# A nanobody against a Fic/DOC family protein

Our target was a Fic/DOC family protein.

Target sequence: MAPAIPEKTFEDILDFHVKFERIHPFQDGNGRVGRLIMFKECLKYNIVPFIIEDNLKMFYYRGLKEWDNEKGYLTDTCLTAQDKYKAYLDYFRITY

Starting nanobody, numbered sequentially like the target: QVQLVESGGGLVQPGGSLRLSCAASGSDFRFRYKGWYRQAPGKQRELVAHILLAGTTFYADSVKGRFTISRDNAKNTVYLQMNSLKPEDTAVYYCNEDAPPFGDYDDDDDDEYTSWGQGTQVTVSS

Nothing here was measured: every structure and every effect on binding is a prediction.

## CDR2 and the flanking loops

We began with the binder mutations L53F and F58W, flagged for a large loss of predicted affinity. In CDR2, L53 had rested against target F59 and T80, its backbone hydrogen-bonded to target D76, while F58 lay against target E70. The variant could not be placed reliably, perhaps because the bigger rings lacked room. The starting design stayed on as the incumbent, our best so far.

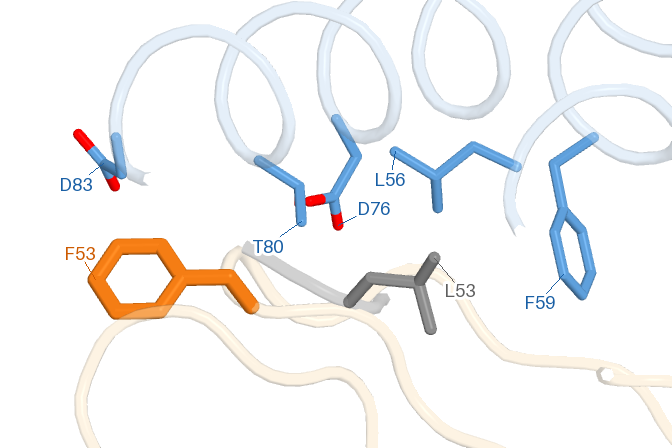
L53F near target F59, D76 and T80, with the old side chain gray, the new one orange and target residues blue. Only one of the repeated predictions is pictured each time, with dashes for its possible hydrogen bonds; a bond that most other predictions lack is treated as absent in the text.

With A54R and P101Y in trial 2, affinity was expected to fall sharply. Little A54 had fitted against target D76, L79 and T80, whereas P101, in CDR3, only grazed target M58. No dependable complex emerged, and we might suspect that arginine was too long for alanine's niche.

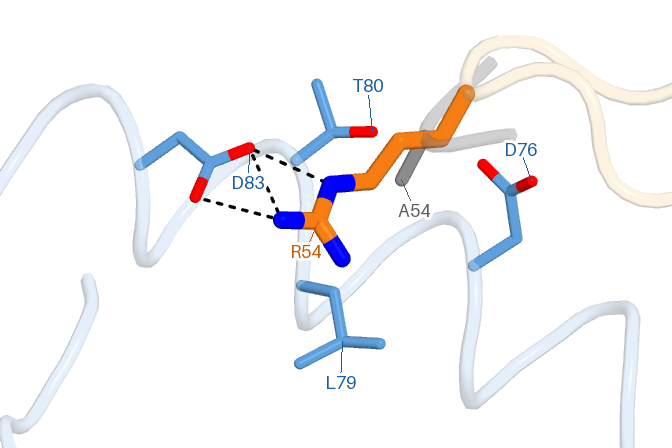
A54R beside target D76, L79 and T80.

Looking at trial 3, L53R, T56R, F58K and P101K, the predicted verdict was strongly unfavorable. Positive charge might seem a natural match for target D76 and E70. But T56 already hydrogen-bonded to that aspartate, and L53 supplied a nonpolar contact with target F59. With four long, charged replacements, the binding mode became uncertain.

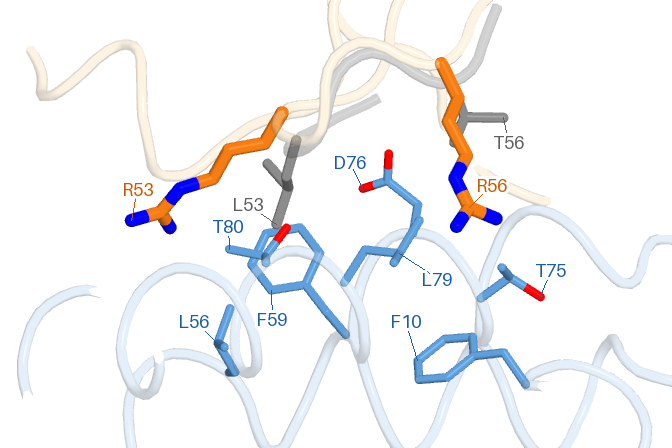
L53R and T56R near target F59, D76 and T80, with the variant laid onto the earlier pose.

Trial 4 combined Y33D, L53I, F102H and Y105N, and the flag was a steep drop in predicted affinity. In CDR1, Y33 had spanned target F59, R62 and Y73; in CDR3, F102 met target N55 and Y105 met target M58. Losing so much aromatic surface could explain why no convincing complex formed, although reshaping L53 may also have mattered.

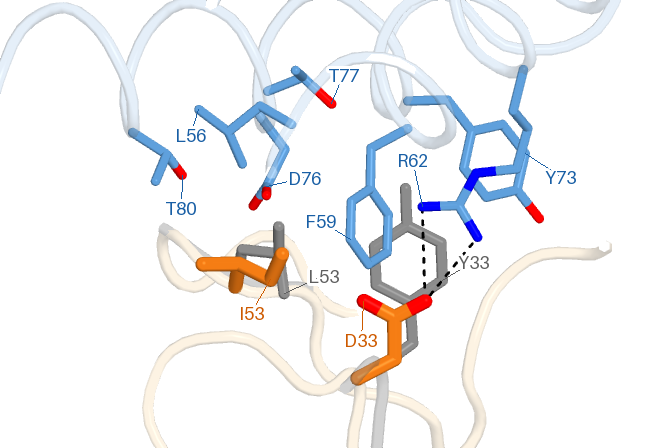
L53I and Y33D among target F59, R62, Y73 and D76.

## CDR1, CDR3 and the edges of the site

With F31Y and D108E in trial 5, affinity was predicted to increase, and the pair became part of the incumbent. The CDR1 tyrosine kept phenylalanine's contacts with target N55 and L56 and added a hydrogen bond to the asparagine, a natural partner for a hydroxyl. Binder P101 also gained contact with target R62. Position 108 had no lasting contact either way, so tyrosine was the likelier contributor.

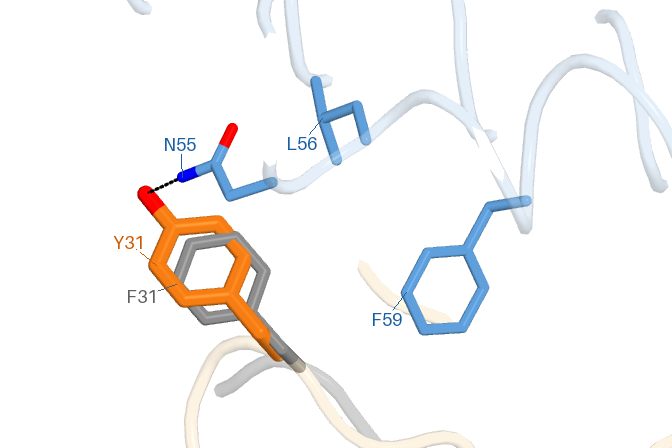
F31Y beside target N55, L56 and F59.

Looking at Y31F and T114S in trial 6, the computed verdict was unfavorable. The ring stayed against target N55 and L56, but the hydrogen bond disappeared, and binder P100 and P101 both lost target R62. Position 114 made no consistent contact. This supported a role for the hydroxyl without isolating it, and we kept Y31.

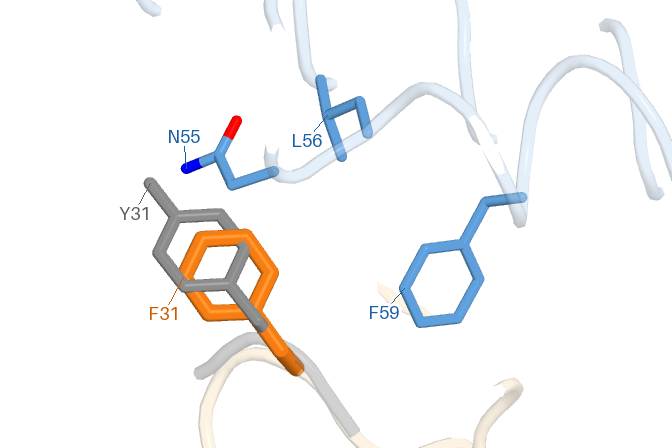
Y31F beside target N55, L56 and F59.

The flag on trial 7, P100L and F102H, was a loss of predicted affinity. Proline had leaned on target R62; leucine met target F59 instead, and binder P101 lost the arginine too. F102 had only brushed target E66, and histidine found no regular partner. Proline restricts the backbone, so removing it may have loosened CDR3.

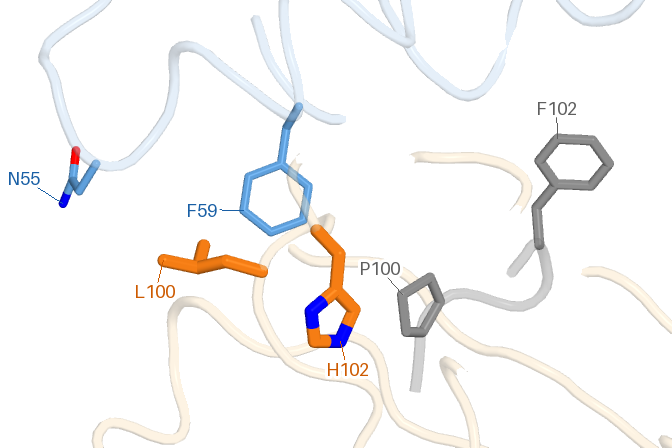
P100L and F102H near target N55 and F59, with the old binder laid onto the new pose.

With F58Y, A99L, F102P and Y105D in trial 8, affinity was expected to rise, and all four were carried forward. Y58 gained a hydrogen bond to target E70 and kept contact with target Y73, though not G72. Where A99 had scarcely reached target R62, leucine lay against target M58 and F59, a good nonpolar match. P102 also met that methionine.

There were costs: D105 gave up tyrosine's contacts with target M58 and Y61, and binder P101 left target R62. We could not credit any one mutation with the net gain.

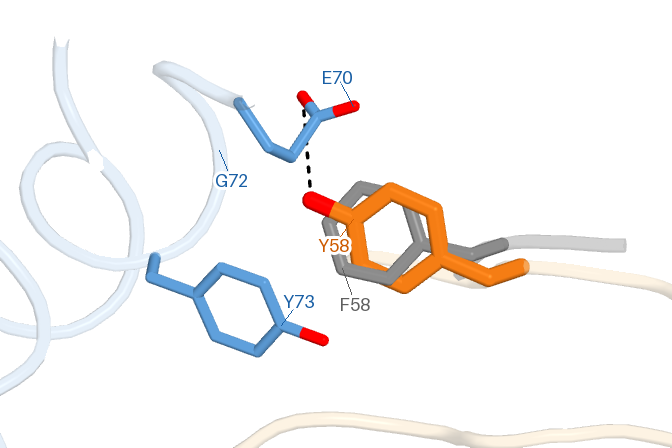
F58Y beside target E70, G72 and Y73.

## The surface around target Y73 and D76

Looking at Y31Q and L52W in trial 9, the predicted verdict was heavily unfavorable. In the incumbent, Y31 touched target L56, and L52 sat against target Y73 and D76. The variant found no trustworthy placement. Tryptophan may have crowded CDR2, while glutamine removed a ring suited to a leucine neighbor.

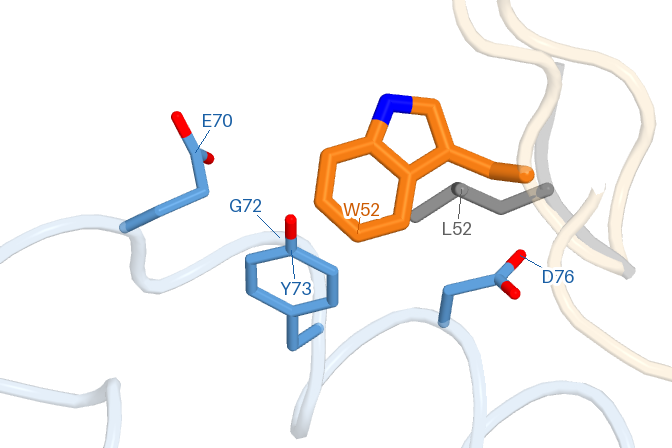
L52W near target E70, G72, Y73 and D76.

Trial 10 brought Y31E, R32V, A54N and T56Y, flagged for a major loss of predicted affinity. R32 had only skimmed target F59, but A54 and T56 both hydrogen-bonded to target D76 through their backbones, and T56 added another such bond. Bulkier residues could have disturbed that turn, and Y31E put a charge where the ring had met target L56. The complex was too uncertain to tell.

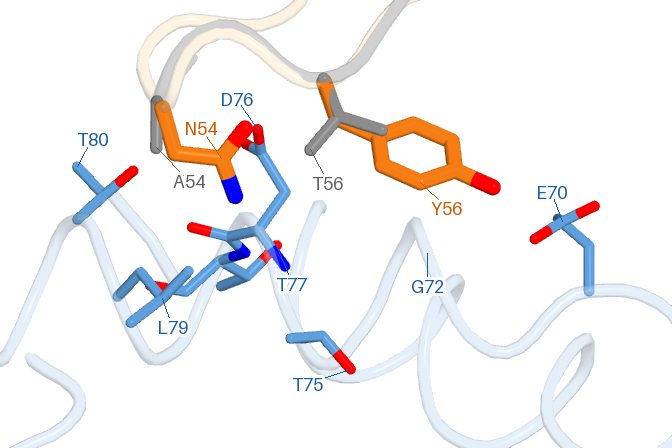
T56Y and A54N around target D76, L79 and T80, with the variant laid onto the earlier pose.

With Y58F and E108D in trial 11, affinity was predicted to decrease. Phenylalanine still touched target E70 but lost the hydrogen bond to it, along with contact with target Y73. Position 108 again had no stable partner. The hydroxyl offered the simplest explanation, though both residues had reverted together, and we retained Y58 and E108.

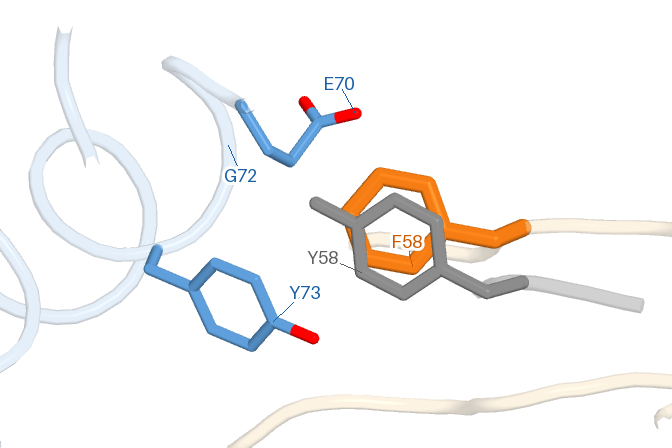
Y58F beside target E70, G72 and Y73.

## CDR2 and CDR3 on either side of target F59

Looking at L53R and P101E in trial 12, the computed verdict was deeply unfavorable, with no reliable binding mode. P101 had hardly touched target M58, whereas L53 was still seated against target F59 and T80. Arginine plausibly fitted that seat poorly, though losing proline could also have altered CDR3.

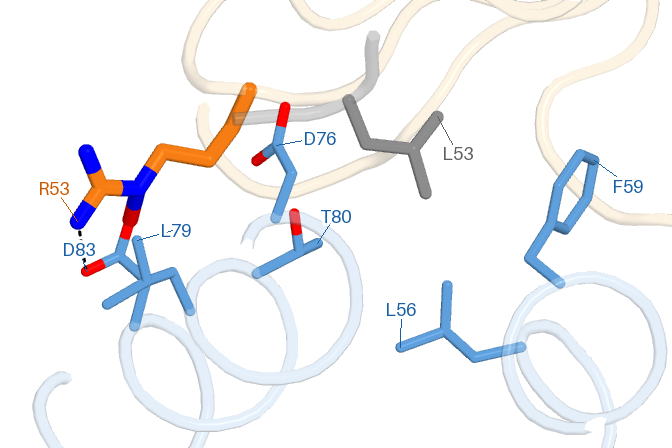
L53R near target F59, D76 and T80.

The flag on trial 13, D98R and G103D, was a gain in predicted affinity, and this variant became the incumbent. D98 had formed a salt bridge with target R62 in the starting design, but by now merely brushed target F59. Neither new CDR3 residue made a persistent contact with the target, so the contacts did not explain the gain.

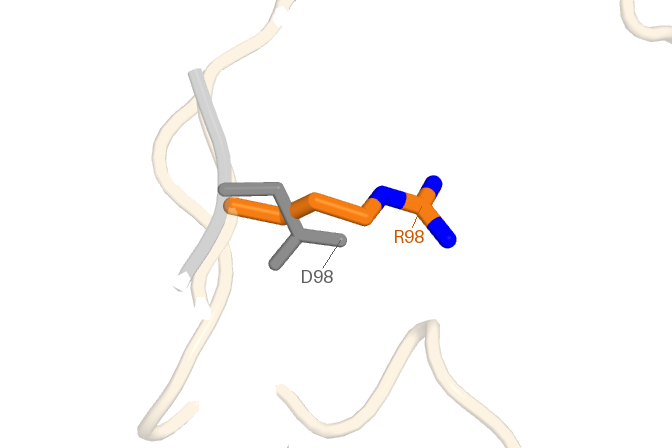
D98R, with no target residue close enough to be drawn.

With L53W and P101S in trial 14, affinity was expected to drop steeply, and the modelled complex lost its definition. P101 had no regular target partner by then, while L53 retained target F59, T80 and D76. Tryptophan is hydrophobic too, which suggested that shape mattered at position 53, although serine may have relaxed CDR3 as well.

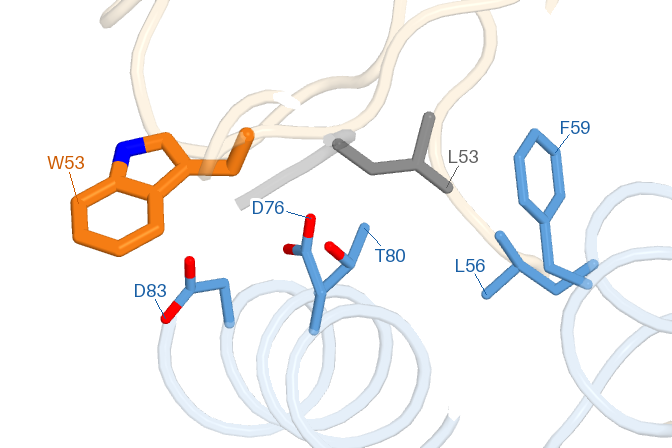
L53W near target L56, F59, D76 and T80.

Looking at Y33A and L52F in trial 15, the predicted verdict was strongly unfavorable. Y33 had bridged target F59 and Y73, and L52 adjoined the same tyrosine and target D76. Shrinking one and enlarging the other left no credible complex, perhaps because it opened a gap in one place and crowded another.

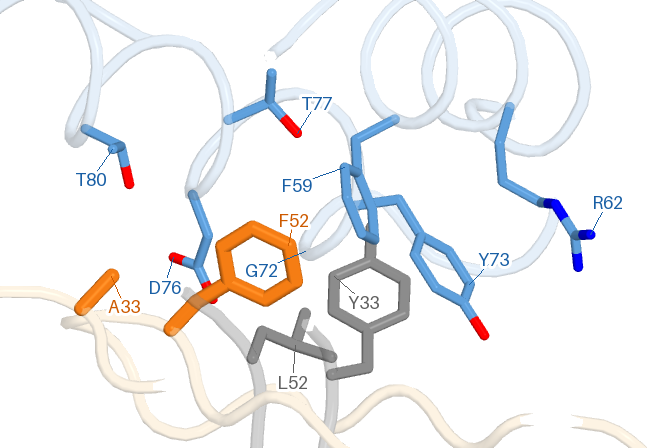
L52F and Y33A near target F59, Y73 and D76.

Trial 16, L53V and A54N, was flagged for a large loss of predicted affinity, and its placement was uncertain. The original pair had covered target F59, L79 and T80, with both backbones bonded to target D76. Valine may have been too short or wrongly branched, and asparagine too bulky and polar.

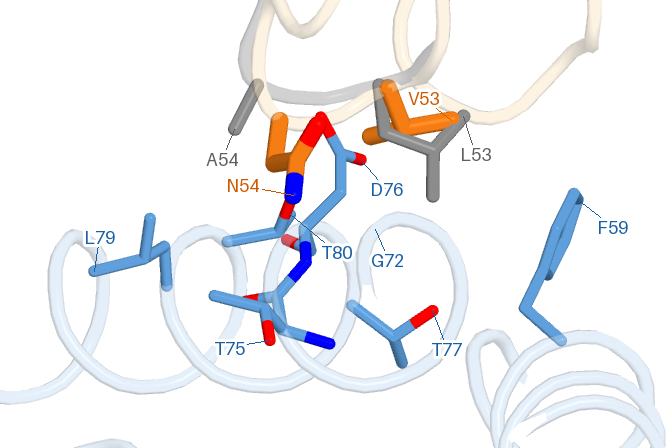
A54N and L53V near target F59, D76, L79 and T80, with the variant laid onto the earlier pose.

## The whole interface

The best design was therefore the incumbent from trial 13, carrying F31Y, F58Y, D98R, A99L, F102P, G103D, Y105D and D108E. Its interface was modelled with confidence, and its predicted binding was far better than that of the start.

Final sequence: QVQLVESGGGLVQPGGSLRLSCAASGSDFRYRYKGWYRQAPGKQRELVAHILLAGTTYYADSVKGRFTISRDNAKNTVYLQMNSLKPEDTAVYYCNERLPPPDDDDDEDDDEYTSWGQGTQVTVSS

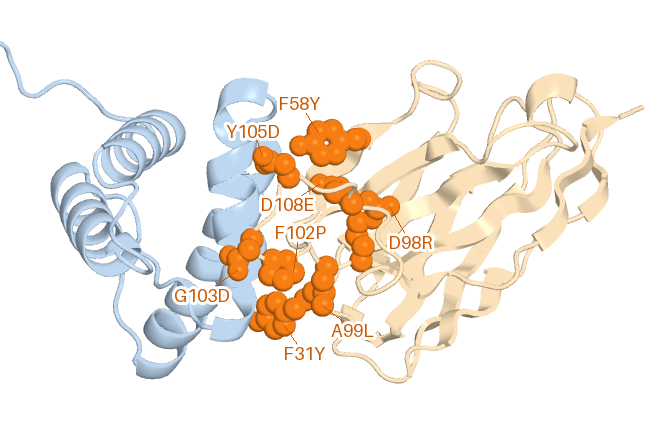
The final complex, with the target pale blue, the binder pale orange and side chains that differ from the start as orange spheres.

So what did this target want? The predictions favored a compact CDR2 turn, with the backbones of binder residues 53 to 56 hydrogen-bonded to target D76. That meant leucines at 52 and 53, a small alanine at 54, glycine at 55 and threonine's hydroxyl at 56. Around the turn, they favored aromatic Y33 across target F59 and Y73, with nonpolar L99 and rigid P100 against that same phenylalanine.

At the edges, they favored tyrosine over phenylalanine. Binder Y58 hydrogen-bonded to target E70, and Y31 lay against target N55 and L56, although its own hydrogen bond was absent from the final model.

They disfavored designs that enlarged binder positions 52, 54 or 56, stripped the ring from 33, or replaced L53 with anything tried, whether larger, smaller, differently branched or charged. Those mutations always came with others, so the case against each was an inference. Above all, the predictions favored leaving the close fit around target D76 undisturbed.